Refining a nanobody against Ribonuclease P protein component 4

An asparagine stands out on one helix of the target, Ribonuclease P protein component 4 from Nitrososphaerota: it hydrogen-bonds to the backbone of two consecutive residues in the starting nanobody's CDR3 loop. Every structure and binding outcome described here comes from computation, not experiment.

Target sequence: MKHAKRKIALERMYVLINNAISNARINPDLAQKQASLARRISTHHRIKMPYELRINFCKQCKNFIAPGINSRIRLGRTPLKSIRITCNFCEHTYRKVIAQSS

Starting nanobody: QVQLQESGGGLVQPGGSLRLSCAASGFPIGISYISWVRQAPGEGREWVSDIYWDDGETFYADSVKGRFTIARDNVKNTLYLLMDSLKSDDTAVYYCARMRFGVLSLNRDERYHWGQGTQVTVSS

In silico complex, binder last:
Amino acid sequence: MKHAKRKIALERMYVLINNAISNARINPDLAQKQASLARRISTHHRIKMPYELRINFCKQCKNFIAPGINSRIRLGRTPLKSIRITCNFCEHTYRKVIAQSS
Amino acid sequence: QVQLQESGGGLVQPGGSLRLSCAASGFPIGISYISWVRQAPGEGREWVSDIYWDDGETFYADSVKGRFTIARDNVKNTLYLLMDSLKSDDTAVYYCARMRFGVLSLNRDERYHWGQGTQVTVSS
């Protein structure tokens, strides 16, 4: 029972963030609500959101951000293989180390 | 691109043991939700085990609890399933599965990246 709830909660977080990204340009209010719900599911079930999903939230203000829509992204300094993200809501700039692509 | 490659399956007698491996590429397994799933012939997919990245907590289906152990090696970027006390009911293709990112889907199977699978056969 507890594990089944955690698994369903995690799947819901992915679905909600995927939907928020899809809606970010055409329905930004809905996108924010979907992302906020994913965060609430994470805190309610005490499941730390996977790193790949957390990239869609501003590190400072916690608003949902999507690249090129409500955040700006540029390459970080070589050799760290990072990106620099600026949130359009709070203008905070921070770095994310990106995973090696293959 | 994300790739998952299962190996280590084979033919084994009841009561025997196997170690399955899932070599992952395109992402670090330590930051993703990843699971072992099996499918017997003519049946639906059955979740077997997963391990959570945040605290390393492990979970098992009741049918395998106490007999199977999930583990991961972040250096080799590999997920393992150690299977002991195998029974004929464990005969299946075993897959590792990772939650997809960026895909809208109406059904659960479309939400995962799947490996090719490795066959485990427990003969009487």

Numbering runs sequentially along each chain, without an antibody scheme. Edits are always in the binder, and each variant is built on and compared with the reference, the best design so far.

1. Met99Leu changes a CDR3 residue resting against target Glu11 and Tyr14. The binder bearing it is predicted to perform like the reference, so the edit is not kept. Leucine retains both contacts and adds target Leu10, suggesting that either hydrophobic side chain fits.

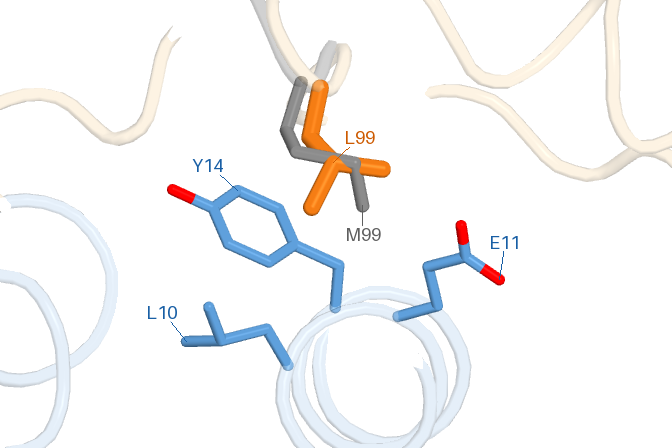
Met99Leu, with the old side chain gray, the new one orange, and target Leu10, Glu11 and Tyr14 blue. Only one of the repeated predictions is pictured each time, with dashes for its possible hydrogen bonds; only those that persist from model to model count as bonds in the text.

2. Trp53Gly removes a CDR2 ring that lies against target Leu10, Lys48, Met49 and Pro50. The prediction: likely on par with the reference, which stays. Glycine makes no lasting contact, but binder Ser35 gains a hydrogen bond to target Lys7, and binder Asp54 a salt bridge to target Lys48, perhaps compensating.

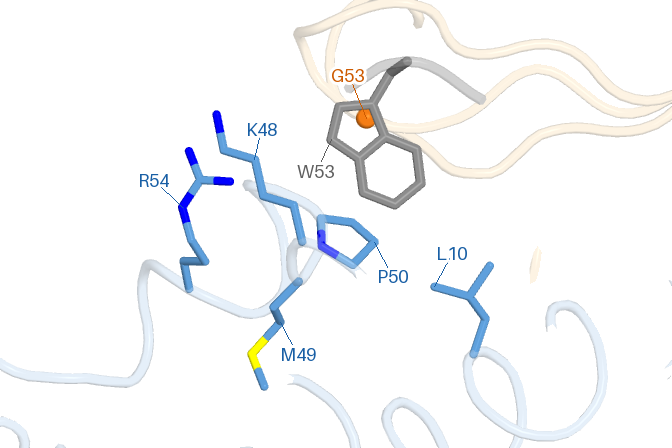
Trp53Gly beside target Leu10, Lys48, Met49 and Pro50.

3. Asp50Leu/Tyr112Leu replaces a CDR2 residue hydrogen-bonded to target His3 and a CDR3 residue hydrogen-bonded to target Glu11. After these edits, the binder is expected to hold on more loosely than the reference. It cannot be placed reliably. Leucine side chains can form neither bond, though the two effects cannot be separated.

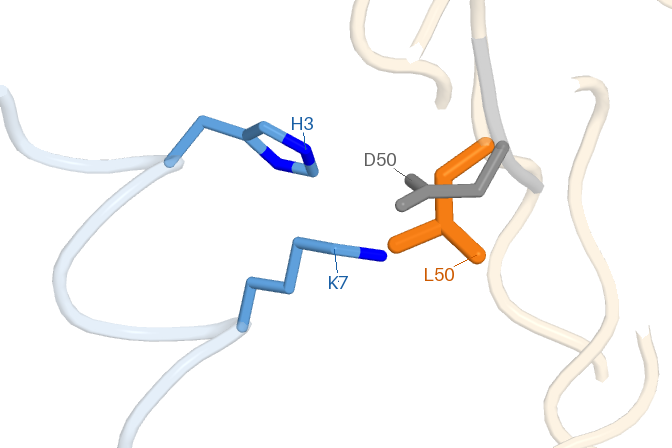
Asp50Leu, overlaid on the reference pose, near target His3 and Lys7.

4. Trp53Gln/Gly102Gln changes the same tryptophan and a CDR3 glycine whose backbone bonds to target Asn18. Where these edits are made, predicted affinity is preserved, and the reference stands. Gln53 meets target Pro50 and Tyr51, while Gln102 keeps the backbone bond, which apparently does not require glycine.

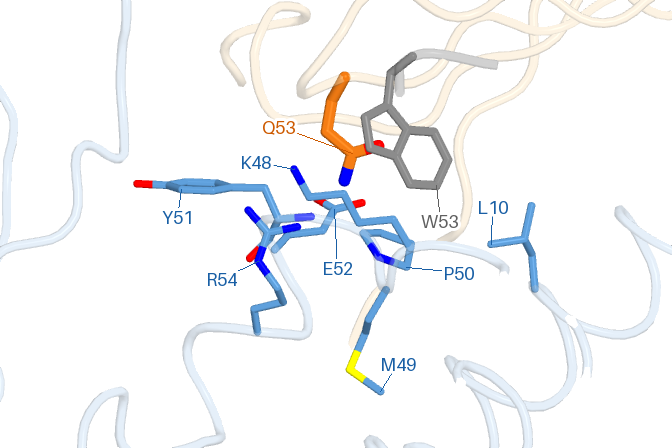
Trp53Gln beside target Lys48, Met49, Pro50 and Tyr51.

5. Phe59Gln replaces a CDR2 ring nestled against target His3 and Arg6. If we introduce it, we see looser predicted binding. No dependable pose emerges, but a flat aromatic face probably covers histidine and arginine better than a flexible amide does.

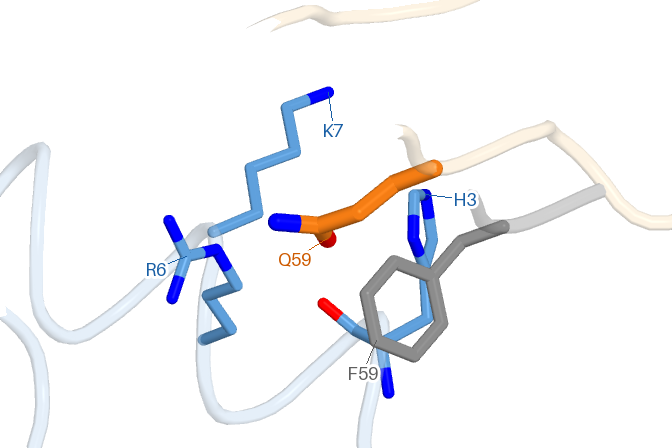
Phe59Gln near target His3, Arg6 and Lys7.

6. Tyr52Gln replaces another CDR2 ring touching target His3 and Arg6. The binder bearing it is predicted to outperform the reference and takes its place. Gln52 hydrogen-bonds to target Arg6, binder Trp53 bonds to the backbone of target Lys48, and binder Ile31 pairs backbone to backbone with target Tyr51 and Glu52. The slimmer side chain may let both loops settle closer.

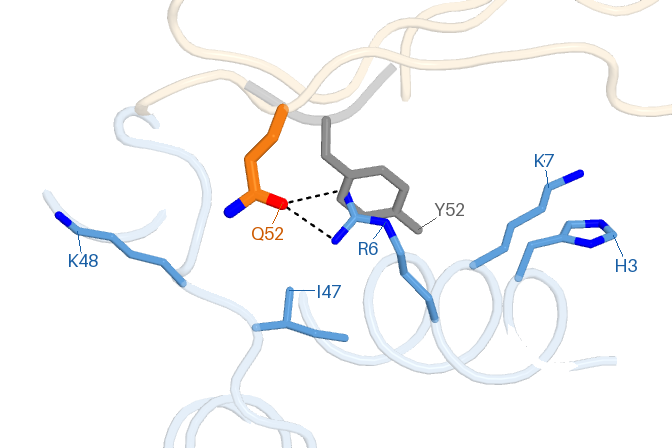
Tyr52Gln among target His3, Arg6, Lys7 and Lys48.

7. Phe101Ser shrinks a CDR3 residue now surrounded by target Tyr14, Ile21, Glu52 and Leu53. The computed verdict: likely a poorer binder than the reference. Its placement is uncertain, but serine presumably leaves this largely hydrophobic patch unfilled.

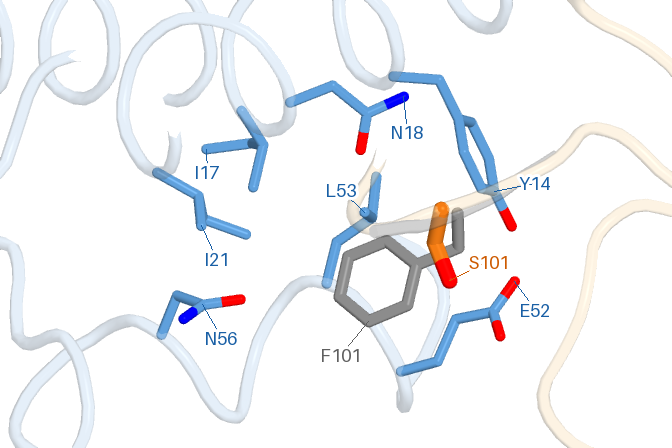
Phe101Ser facing target Tyr14, Ile21, Glu52 and Leu53.

8. Phe101Glu/Arg111Val changes that ring and a CDR3 arginine leaning on target Val15. After these edits, the modelled hold is far looser than the reference's, with no trustworthy pose. A carboxylate among hydrophobic groups and near target Glu52 could be costly, although losing the arginine may also matter.

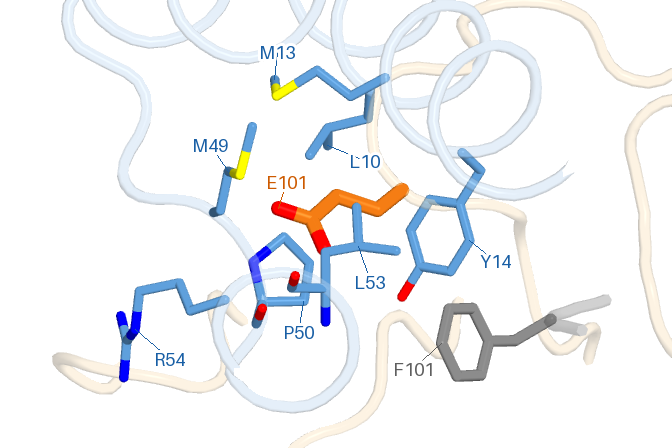
Phe101Glu, overlaid on the reference pose, with target Leu10, Tyr14 and Leu53.

9. Phe101Tyr adds a hydroxyl to the ring lying among target Tyr14, Ile21, Glu52 and Leu53. With this edit, predicted affinity climbs sharply, and the variant becomes the reference. Tyrosine still touches the last three and hydrogen-bonds to target Asn56 and the Glu52 backbone. It seems to suit a hydrophobic patch with a polar rim.

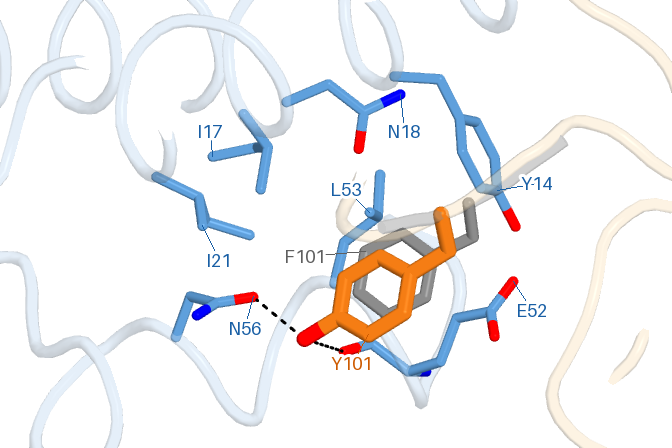
Phe101Tyr with target Ile21, Glu52, Leu53 and Asn56.

10. Asp50Ser removes a CDR2 charge that now forms a salt bridge with target Arg6. If we introduce it, we see far looser computed binding. No reliable pose results. Serine is short and neutral, and this basic stretch of the target probably favors an acidic partner.

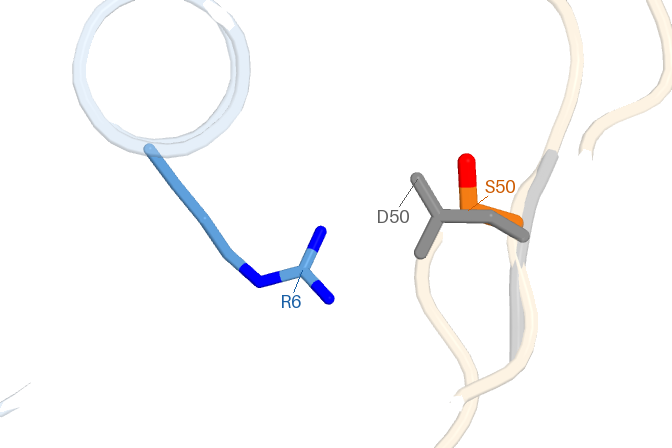
Asp50Ser, overlaid on the reference pose, beside target Arg6.

11. Pro28Leu/Ser32Arg alters CDR1, where the proline grazes target Ile98 and Ala99 and the serine hydrogen-bonds to target Glu52. The binder bearing both is predicted to underperform the reference. Its pose shifts: Leu28 has no stable contact, Arg32 only brushes target Lys48 and Met49, and binder Ile31 loses its backbone pairing. Either larger side chain might unseat the loop.

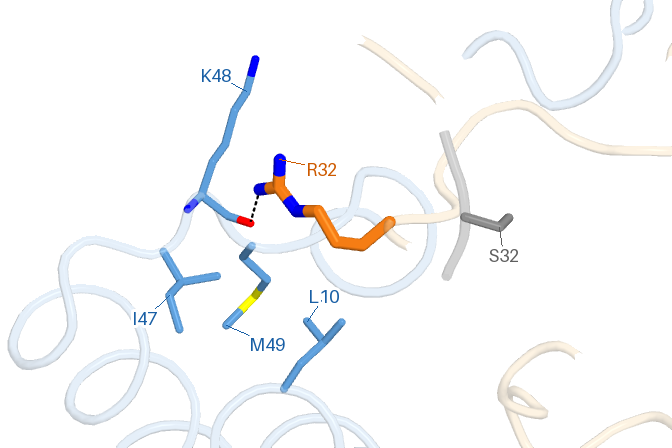
Ser32Arg, with the old binder overlaid on the new pose, near target Lys48 and Met49.

12. Phe59Glu/Arg100Gln changes the ring covering target His3 and Arg6 and a CDR3 residue whose backbone bonds to target Asn18. The prediction: likely a far poorer binder than the reference. Its contacts are uncertain. Losing the ring would fit the Phe59Gln result, but Arg100Gln may contribute.

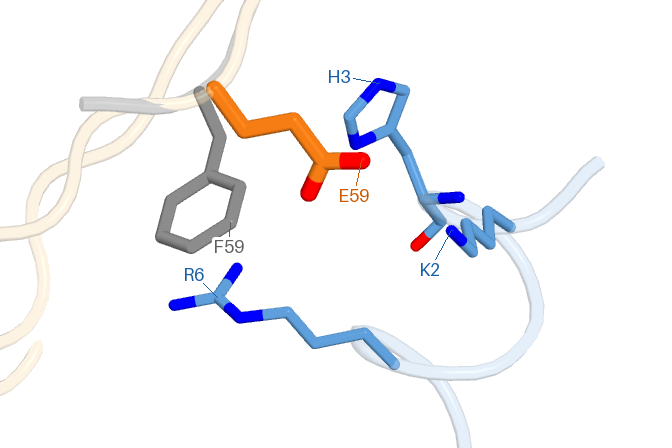
Phe59Glu, overlaid on the reference pose, near target Lys2, His3 and Arg6.

13. Met99Leu/Leu104Val edits two CDR3 residues, the first touching target Glu11 and Tyr14, the second target Asn19 and Ser22. After both, the binder is expected to hold on more tightly and becomes the reference. Leu99 adds target Leu10, while Val104 skims target Asn18, Asn19 and Ser22. Met99Leu alone was neutral in the starting design, and these contacts do not clearly explain the gain.

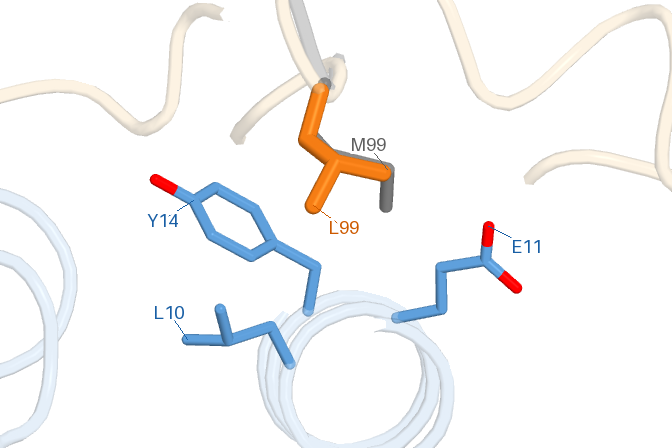
Met99Leu against target Leu10, Glu11 and Tyr14.

14. Tyr101Arg replaces the ring that contacts target Ile21, Glu52 and Leu53 and bonds to Asn56. Where this edit is made, modelled affinity slips. Arginine bonds to target Asn56 and the Glu52 backbone but loses Ile21, suggesting that hydrogen bonds cannot replace the ring's packing.

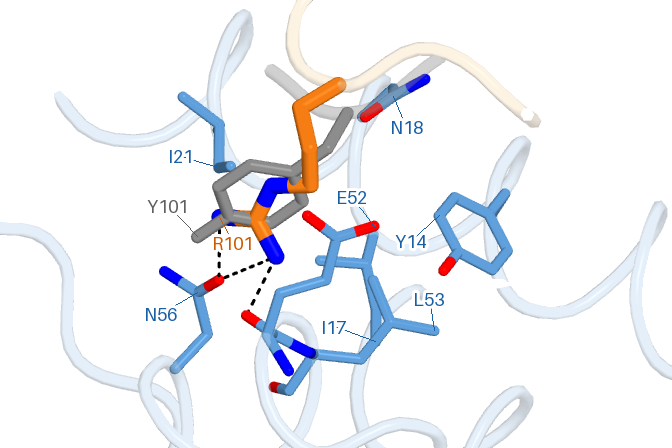
Tyr101Arg with target Ile21, Glu52, Leu53 and Asn56.

15. Gly102Arg puts a long, charged side chain where the CDR3 backbone bonds to target Asn18. If we introduce it, we see far looser predicted binding, without a credible pose. Glutamine was tolerated here in an earlier pair, so arginine's charge or extra bulk may be responsible.

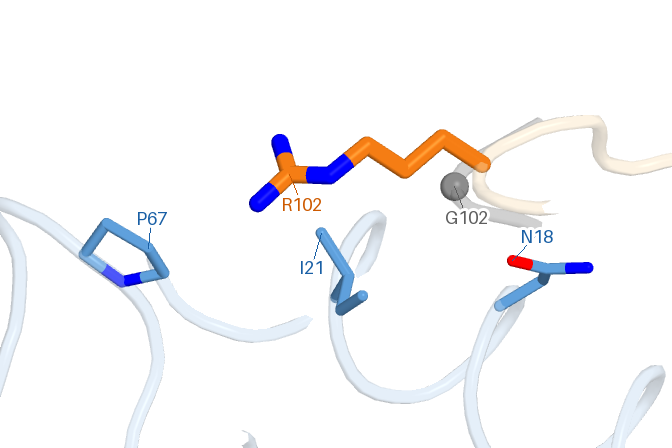
Gly102Arg near target Asn18, Ile21 and Pro67.

16. Tyr101Phe removes the hydroxyl that bonds to target Asn56. The binder bearing it is predicted to fall short of the reference. Phenylalanine sits against target Tyr14, Ile21, Glu52 and Leu53, so the missing hydrogen bond is the likely cost.

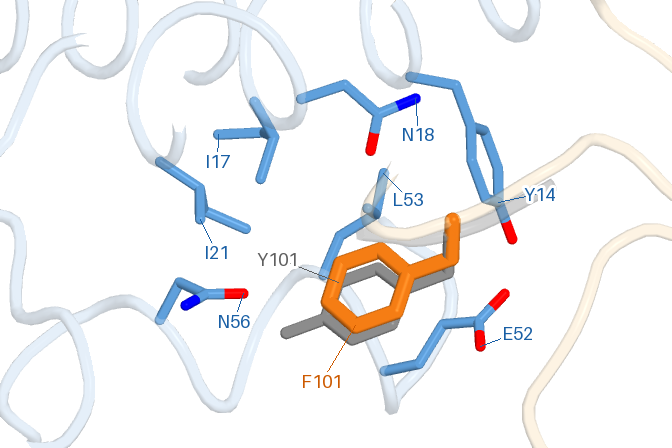
Tyr101Phe with target Tyr14, Ile21, Leu53 and Asn56.

17. Tyr101Phe/Val104Ile removes that same hydroxyl and enlarges the valine lightly touching target Asn18, Asn19 and Ser22. The computed verdict: likely a poorer binder than the reference. Ile104 rests on target Ser22 and binder Trp53 bonds to the target Lys48 backbone, but apparently neither offsets the lost bond to target Asn56.

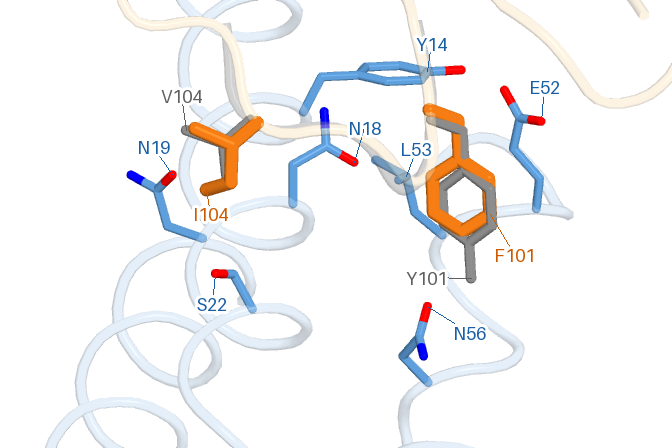
Tyr101Phe/Val104Ile with target Tyr14, Asn19, Ser22 and Asn56.

The best design is variant 13, carrying Tyr52Gln/Met99Leu/Phe101Tyr/Leu104Val. It is predicted to bind far better than the starting nanobody, with moderate confidence in the modelled interface.

Final nanobody: QVQLQESGGGLVQPGGSLRLSCAASGFPIGISYISWVRQAPGEGREWVSDIQWDDGETFYADSVKGRFTIARDNVKNTLYLLMDSLKSDDTAVYYCARLRYGVVSLNRDERYHWGQGTQVTVSS

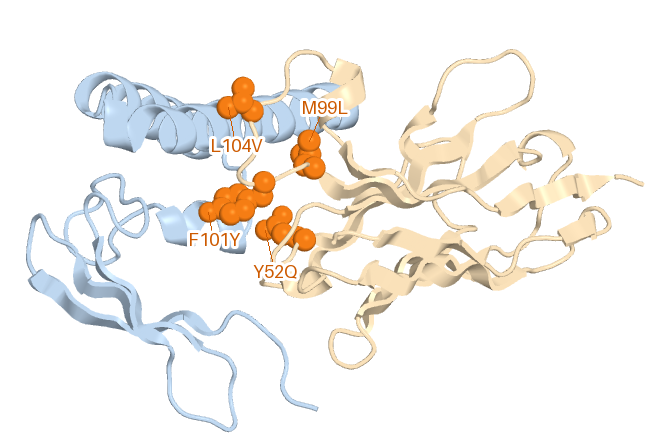
The final complex, with the target pale blue, the binder pale orange and side chains that differ from the start as orange spheres.

What does this target want? In CDR3, the predictions favor tyrosine at 101, whose ring covers target Ile21 and Leu53 while its hydroxyl reaches Asn56. The neighboring backbone at 100, 102 and 103 engages target Asn18. Leucine at 99 and valine at 104 are favored as a pair.

Facing target His3 and Arg6, the predictions favor three different chemistries in CDR2: an acid at 50, glutamine at 52 and an aromatic ring at 59. Binder Trp53 appears replaceable despite its broad contact. In CDR1, the favored arrangement keeps Pro28 and Ser32, with the Ile31 backbone paired to target Tyr51 and Glu52.

The predictions argue against removing the ring or hydroxyl at binder position 101, placing arginine at 102, neutralizing 50, swapping the ring at 59 for a polar chain, or enlarging 28 and 32 together.